Tuning an antibody Fv against a hybrid cluster-associated redox disulfide protein

The target is a hybrid cluster-associated redox disulfide protein from Hyphomicrobiales: MTDPCAVGPDMVLDDLMRTWPATIGVLIRYRMLCIGCPINAFHTVAEACAAHGVDEACFTADLIEAAVGGERADTG

The starting binder is an antibody Fv: VH: QVQLVQSGAEVKKPGASVKVSCKASGYTFTRNAMHWVRQAPGQGLEWMGRILPKRGTAKYAPRLQDRVTMTRDTSTSTVYMELSSLRSEDTAVYYCASSIGERQYWGQGTTVTVSS VL: DVVMTQSPLSLPVTLGQPASISCKSSQSLLYINGNNNLNWFQQRPGQSPRRLIYQVSKREPGVPDRFSGSGSGTDFTLKISRVEAEDVGVYYCLQDLAPLWLFGQGTRLEIK

Co-folded model of the target and the binder:
Amino acid sequence: MTDPCAVGPDMVLDDLMRTWPATIGVLIRYRMLCIGCPINAFHTVAEACAAHGVDEACFTADLIEAAVGGERADTG
Amino acid sequence: QVQLVQSGAEVKKPGASVKVSCKASGYTFTRNAMHWVRQAPGQGLEWMGRILPKRGTAKYAPRLQDRVTMTRDTSTSTVYMELSSLRSEDTAVYYCASSIGERQYWGQGTTVTVSS
Amino acid sequence: DVVMTQSPLSLPVTLGQPASISCKSSQSLLYINGNNNLNWFQQRPGQSPRRLIYQVSKREPGVPDRFSGSGSGTDFTLKISRVEAEDVGVYYCLQDLAPLWLFGQGTRLEIK
Repeated sequence: MTDPCAVGPDMVLDDLMRTWPATIGVLIRYRMLCIGCPINAFHTVAEACAAHGVDEACFTADLIEAAVGGERADTG
Repeated sequence: QVQLVQSGAEVKKPGASVKVSCKASGYTFTRNAMHWVRQAPGQGLEWMGRILPKRGTAKYAPRLQDRVTMTRDTSTSTVYMELSSLRSEDTAVYYCASSIGERQYWGQGTTVTVSS
Repeated sequence: DVVMTQSPLSLPVTLGQPASISCKSSQSLLYINGNNNLNWFQQRPGQSPRRLIYQVSKREPGVPDRFSGSGSGTDFTLKISRVEAEDVGVYYCLQDLAPLWLFGQGTRLEIK
């Protein structure tokens, strides 16, 4: 099991979403996913926030919350 | 625990190339970007670029992009920074660094000396 | 082009007294519609850089609370409430323009 506290600015979005599928909803809410665009393989959390004008602290907190919620359901 | 361990000191002549390694342990290597920063003697810190280890995708500082190449070997959890066409002003300590969660980790540094 | 300017460049301080280091960016960090991605680093003699503060005011785990960061827009400050002998070194601000890291030129803190 991977610790959600490992979510941080240098983490690649593709790996983040594969590790914690519950974080996909957060990216959708922040409008970071485009149809047919594999942005997640080429950007870190920090890079995505900069590119989309998103508050990194808020986004990271939401990612961690989603990851923790998903991990609790899995280990339940 | 997270560790970034770099290769040993190098002495090079102008015009040569140098390749510095940084071996990562204590986290999932392919998950996080790795940055390279250098520091010339008595000078400040200069960002050189970062590599995304899973696909080997790199972005470089504009001042260096013609001379720097970053690669990785996922089987050994190691990133590499190669600087070509060395000049005396490339004499510096070279560091790798990565942020994992709310902590940031740095390698011990690799001294590269370019002597004319 | 964004430039990070620190002042002072040299800061002699008496043990136990406060210290304050300024970092100014040539353009507002909030203009890029998001975060203040301003960080502070300490580099002790002969050691690798160590991040102290990220996102303007958040301390990295293990950093003493005598270190605090503040500021917004173009003006940022690192404060040390009571300087200790172990605080000797060079302090750098960093603006993270992901992926680009822009360092200030450094402030050398010395005990006088």

The site combines a target loop running through Pro9, Asp10, Met11 and Val12 with surfaces around Phe42, Glu47 and Glu56. The heavy chain covers the loop and Phe42, while the light chain lies along the stretch from target Ala46 to Ala57. Binder residues are labelled heavy or light, and numbering is sequential along each chain. Every structure and binding outcome here is computed rather than measured.

The starting design serves as the current lead, and the first mutant carries heavy p.Arg50Lys in CDR-H2, where the arginine forms a salt bridge with target Glu47. Predicted affinity falls, and the swap is dropped. No reliable pose emerges. Since lysine keeps the charge, the bridge probably depends on arginine's longer reach or its broad hydrogen-bonding tip.

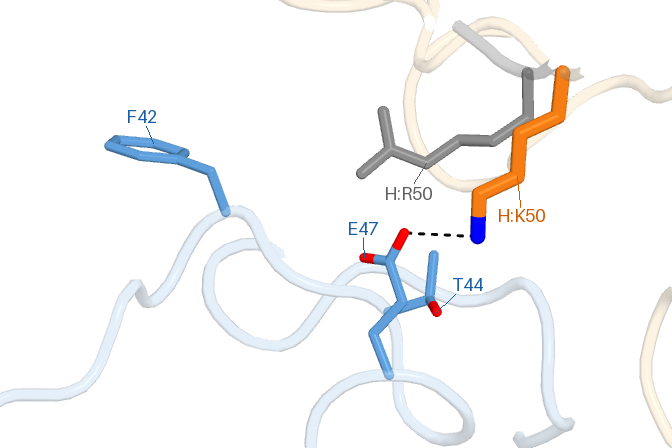
Heavy p.Arg50Lys is shown with the old side chain in gray, the new one in orange, and target Phe42, Thr44 and Glu47 in blue. Throughout, dashed lines are the polar contacts of just the one model drawn; the text goes by what most predictions agree on, which may be fewer bonds.

The next mutant combines heavy p.Arg55Pro and p.Thr57Val in CDR-H2 with light p.Asn33Phe in CDR-L1. Heavy Arg55 rests against target Ala41 and Phe42, heavy Thr57 grazes Phe42, and light Asn33 brushes target Gly53 and Val54. Predicted affinity falls sharply, and the complex cannot be placed with confidence. Proline may distort the heavy loop, but the three effects cannot be separated.

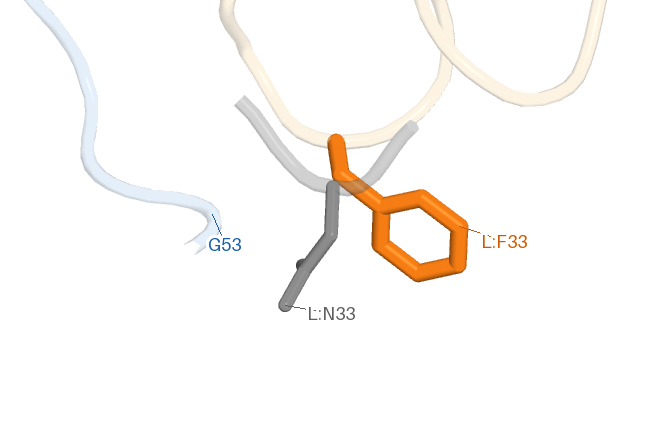
Light p.Asn33Phe is laid onto the earlier design's pose beside target Gly53.

Light p.Ala98Gly removes a CDR-L3 methyl group from a residue that sits against target Ala46 and Glu47. The result is a fall in predicted affinity. The pose is uncertain, but glycine plausibly gives up a snug fit against the target helix and loosens the binder's loop.

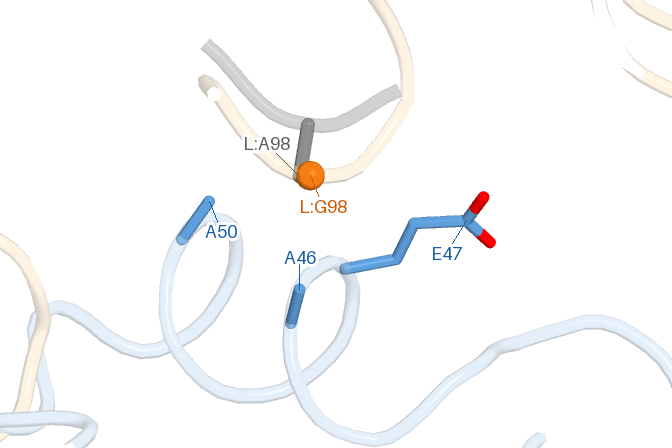
Light p.Ala98Gly is overlaid on the earlier pose, with target Ala46, Glu47 and Ala50.

Heavy p.Leu52Ser changes a CDR-H2 leucine that leans on target Phe42. Predicted affinity falls steeply, leaving no trustworthy pose to inspect. A small polar serine is probably a poor substitute for hydrophobic bulk beside the aromatic ring, and the leucine may also support its own loop.

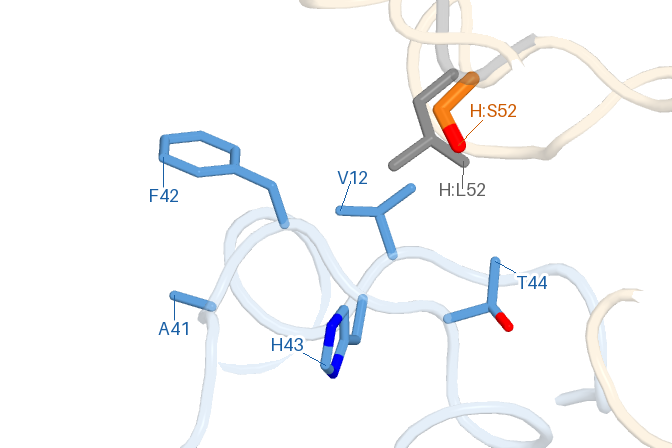
Heavy p.Leu52Ser appears among target Val12, Ala41, Phe42, His43 and Thr44.

Another mutant joins heavy p.Arg31Asn with light p.Ile32Glu and p.Asp96Arg. Heavy Arg31, in CDR-H1, lies against target Met11 and Asp15 and makes a backbone hydrogen bond with Val12. Light Ile32 skims target Gly53, and light Asp96, in CDR-L3, has no consistent partner. Predicted affinity rises greatly, and this mutant becomes the current lead. Heavy Asn31 and light Glu32 keep their predecessors' contacts, while light Arg96 meets target Pro9 and forms a salt bridge with Glu56. The new bridge could help, as could simply removing an aspartate near an acidic surface, but no single swap can claim the gain.

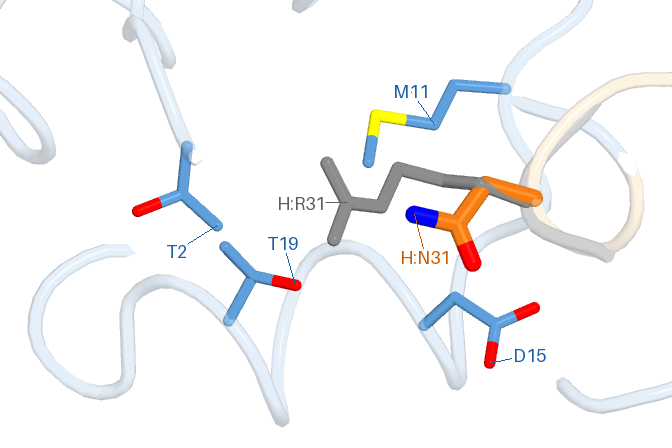
Heavy p.Arg31Asn is drawn with target Thr2, Met11, Asp15 and Thr19.

Heavy p.Ala33Tyr, p.Ser98Ile and p.Gly101Tyr are tried together on that lead. Heavy Ala33 nestles against target Asp10 and bonds to its backbone. In CDR-H3, heavy Ser98 just reaches Asp10, and heavy Gly101 shares a backbone hydrogen bond with target Ala6. Predicted affinity falls a long way, with no dependable pose. Larger side chains likely crowd a region where the backbones approach closely.

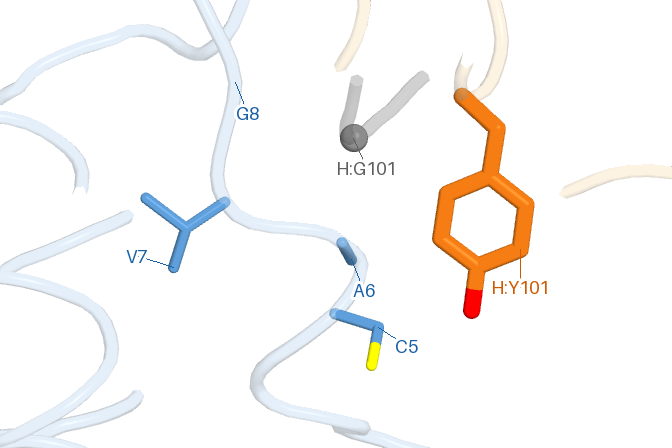
Heavy p.Gly101Tyr is placed on the earlier pose next to target Cys5, Ala6, Val7 and Gly8.

Light p.Asn37Phe replaces a CDR-L1 asparagine that hydrogen-bonds to target Glu56. Predicted affinity holds about level, so the current lead stays. The ring now lies against Glu56, and light Arg96 loses its contact with target Pro9. The new packing may roughly repay what is lost.

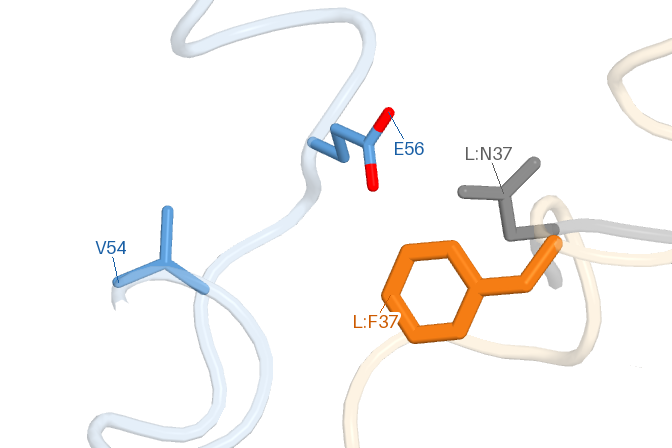
Light p.Asn37Phe is seen with target Val54 and Glu56.

In the same loop, light p.Asn35Arg alters a residue that only grazes target Asp55 in the current lead. There is little change in predicted affinity. The arginine finds no lasting partner, which suggests that merely adding positive charge near an acidic patch is not enough.

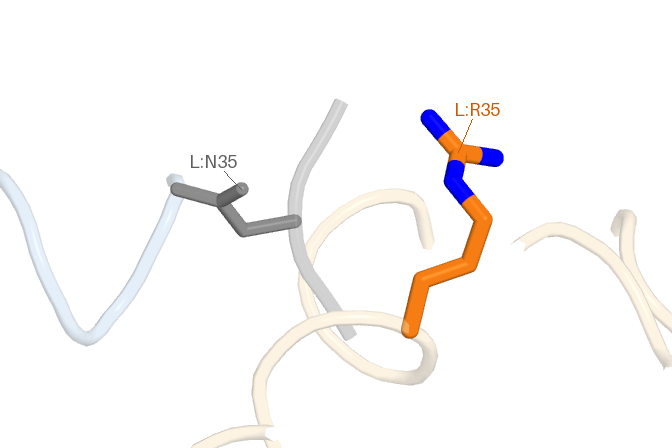
Light p.Asn35Arg is shown with the old binder laid onto the new pose and no target residue near enough to draw.

The following mutant carries heavy p.Asn31Glu with light p.Asn33Trp and p.Arg96Leu. Heavy Asn31 contacts target Met11, Val12 and Asp15, light Asn33 rests on target Asp55, and light Arg96 engages target Pro9 and Glu56. Predicted affinity is essentially unchanged, and the swaps are not kept. Heavy Glu31 retains Val12 and Asp15 but loses Met11, and light Trp33 stays on Asp55. Light Leu96 has no stable contact, and heavy Leu52 parts from target Phe42. The contacts do not explain why these losses cost so little.

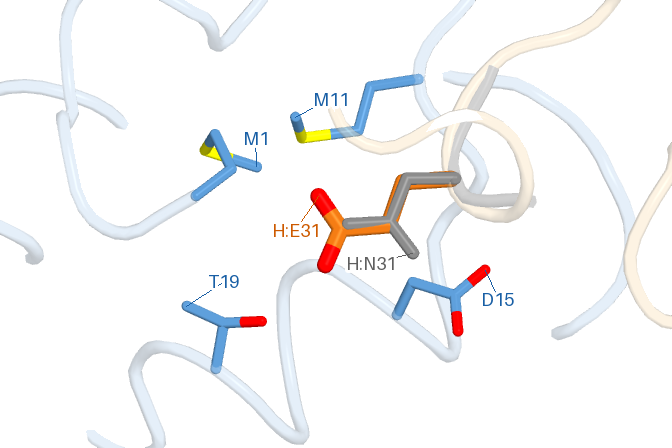
Heavy p.Asn31Glu is pictured with target Met1, Met11, Asp15 and Thr19.

Heavy p.Asn31Ser and p.Lys54Trp come with light p.Asn35Arg. Heavy Asn31 lies along target Met11, Val12 and Asp15, and light Asn35 brushes target Asp55. Heavy Lys54, in CDR-H2, forms a salt bridge with Asp15 while sitting near the like charge of target Arg18. Here predicted affinity falls. Heavy Ser31 keeps the Val12 bond and hydrogen-bonds to Asp15 but leaves Met11, and light Arg35 settles against Asp55. Heavy Trp54 meets target Phe42, which heavy Leu52 no longer does. Losing the lysine's salt bridge is a plausible cause, though it is not isolated.

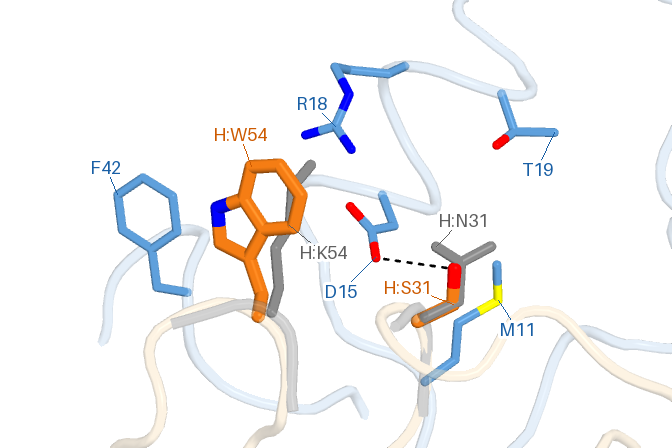
Heavy p.Asn31Ser and p.Lys54Trp are drawn with target Met11, Asp15, Arg18, Thr19 and Phe42.

Heavy p.Thr30Tyr enlarges a CDR-H1 residue in marginal contact with target Asp15. Predicted affinity stays about the same. The tyrosine is just as marginal, so its ring probably adds little buried surface. Elsewhere, light Asn33 picks up target Gly53 without evident benefit.

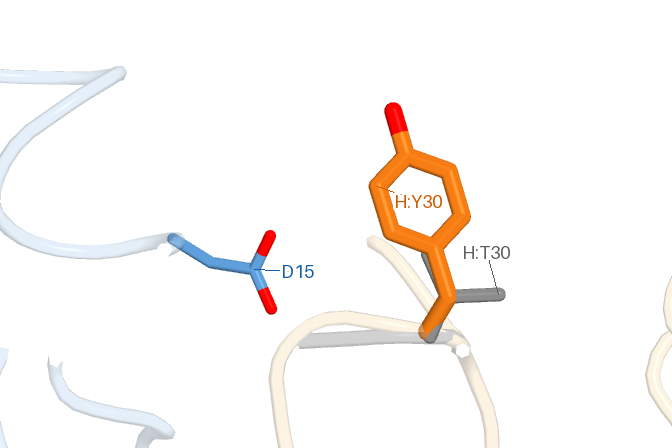
Heavy p.Thr30Tyr appears beside target Asp15.

Heavy p.Ser99Val changes a CDR-H3 serine that fits against target Pro9 and Asp10 and bonds to Asp10 through both its backbone and its hydroxyl. Predicted affinity hardly moves, and the serine stays. Valine preserves the packing and the backbone bond, so the hydroxyl appears dispensable.

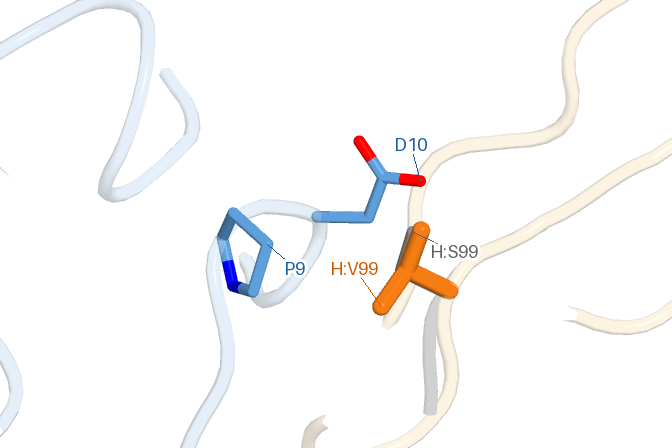
Heavy p.Ser99Val is shown against target Pro9 and Asp10.

Light p.Arg96Leu is now tried alone, replacing the arginine that touches target Pro9 and pairs with Glu56. Predicted affinity remains close to that of the current lead, which is retained. Leucine makes no steady contact, heavy Asn31 slips off target Met11, and heavy Leu52 leaves target Phe42. The salt bridge therefore seems unnecessary. The earlier gain may owe more to removing light Asp96, or to the swaps that accompanied it.

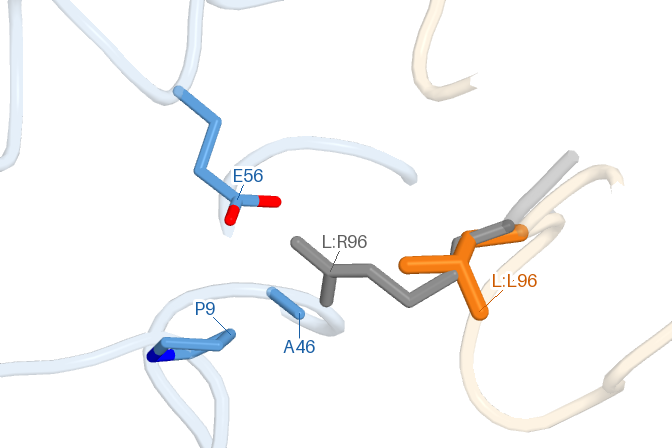
Light p.Arg96Leu is seen with target Pro9, Ala46 and Glu56.

Heavy p.Gly101Arg and p.Glu102Gly are combined with light p.Tyr31Trp. Heavy Gly101 bonds to the backbone of target Ala6, heavy Glu102 skims target Cys5, Val7 and Thr60, and light Tyr31 rests on target Ala50 and Gly53. A large fall in predicted affinity follows. Heavy Arg101 touches Ala6 without the backbone bond, heavy Gly102 grazes only Cys5, and light Trp31 shifts to target Asp55. Heavy Leu52 also loses target Phe42. The missing backbone bond is a reasonable suspect among several.

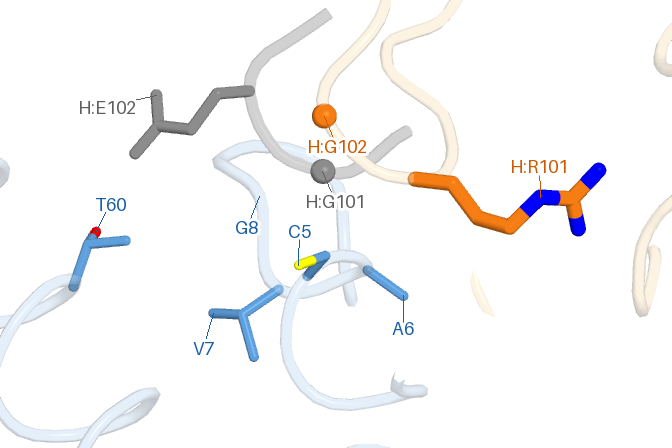
Heavy p.Gly101Arg and p.Glu102Gly are pictured with target Cys5, Ala6, Val7, Gly8 and Thr60.

Heavy p.Asn32Phe replaces a CDR-H1 asparagine that lies against target Asp10. Predicted affinity rises, making this mutant the current lead. The ring keeps Asp10 and extends to target Ala6 and Met11, while heavy Ile100 regains a contact with Ala6 that it has in the starting design. Phenylalanine likely covers a hydrophobic patch that the shorter, polar asparagine cannot.

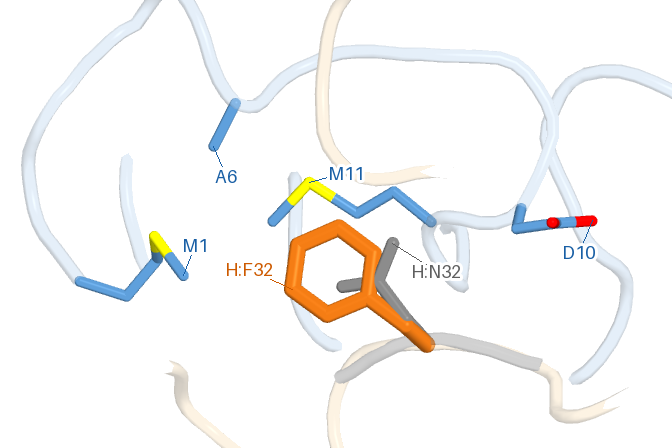
Heavy p.Asn32Phe is drawn among target Met1, Ala6, Asp10 and Met11.

Next door, heavy p.Asn31Phe changes a residue that now touches target Asp15 and bonds to the backbone of Val12. Predicted affinity rises again, and the swap joins the current lead. Heavy Phe31 preserves those contacts and adds target Thr2 and Met11, while heavy Thr28 gains a hydrogen bond to Thr2. The broad ring probably buries more surface without disturbing the backbone pairing.

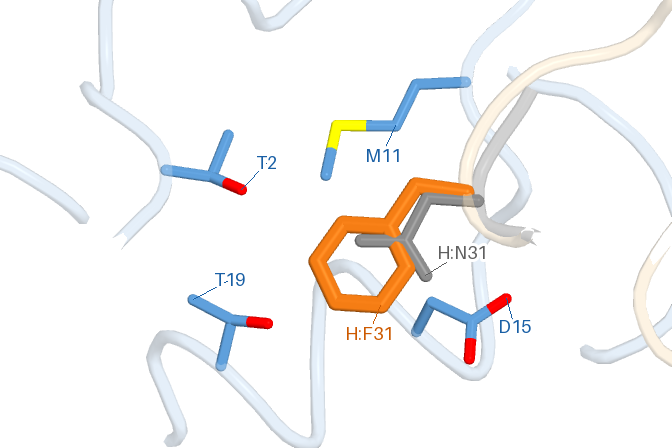
Heavy p.Asn31Phe appears with target Thr2, Met11, Asp15 and Thr19.

A further mutant brings together heavy p.Thr30Lys, p.Ser98Arg and p.Gly101Met. Heavy Thr30 and Ser98 lightly touch target Asp15 and Asp10, respectively, and heavy Gly101 holds the backbone of target Ala6. Predicted affinity falls. Heavy Lys30 and Arg98 remain peripheral, while heavy Met101 trades the Ala6 bond for contact with target Ile64. Heavy Ser99 loses its packing and side-chain bond with Asp10, although heavy Leu52 recovers target Phe42. Added bulk may be nudging CDR-H3 out of position.

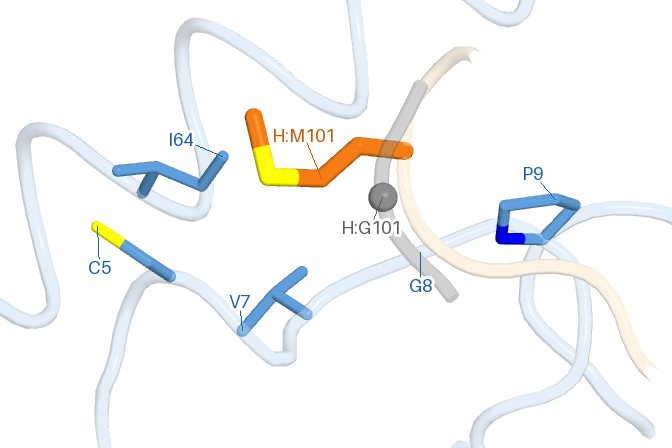
Heavy p.Gly101Met is shown with the old binder laid onto the new pose, near target Cys5, Val7, Gly8, Pro9 and Ile64.

The best design overall carries heavy p.Arg31Phe and p.Asn32Phe with light p.Ile32Glu and p.Asp96Arg. Its predicted affinity is far above that of the start, and its interface is modelled with confidence.

Its sequence is: VH: QVQLVQSGAEVKKPGASVKVSCKASGYTFTFFAMHWVRQAPGQGLEWMGRILPKRGTAKYAPRLQDRVTMTRDTSTSTVYMELSSLRSEDTAVYYCASSIGERQYWGQGTTVTVSS VL: DVVMTQSPLSLPVTLGQPASISCKSSQSLLYENGNNNLNWFQQRPGQSPRRLIYQVSKREPGVPDRFSGSGSGTDFTLKISRVEAEDVGVYYCLQRLAPLWLFGQGTRLEIK

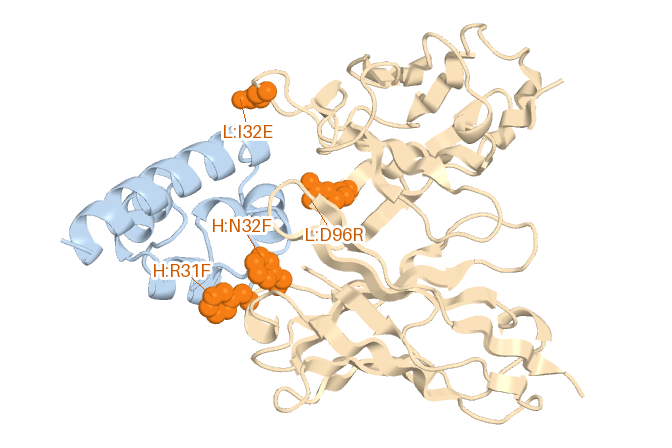
The whole final complex has the target in pale blue and the binder in pale orange, with side chains that differ from the start as orange spheres.

The predictions favor a binder that pairs closely with the target's backbone, through heavy positions 31, 33 and 101 opposite target Val12, Asp10 and Ala6. Phenylalanines at heavy 31 and 32 build on that pairing by packing around target Met11, and each raises predicted affinity as a single swap. Heavy Ala33, Ser98 and Gly101 seem best left small, since every mutant enlarging them fares worse, although none is changed alone.

Around target Phe42 and Glu47, the predictions favor arginine at heavy 50 over lysine, alanine at light 98 over glycine, and leucine at heavy 52 over serine, even though the leucine's contact with Phe42 comes and goes. More tentatively, they favor keeping heavy Lys54 opposite target Asp15 and avoiding proline at heavy 55. Light 96 accepts arginine or leucine, and an acidic residue there may be worth avoiding. Heavy 30 and 99 and light 35 and 37 tolerate the single swaps tried without benefit. The clearest predicted gains from single swaps come from aromatic packing that leaves the backbone hydrogen bonds intact.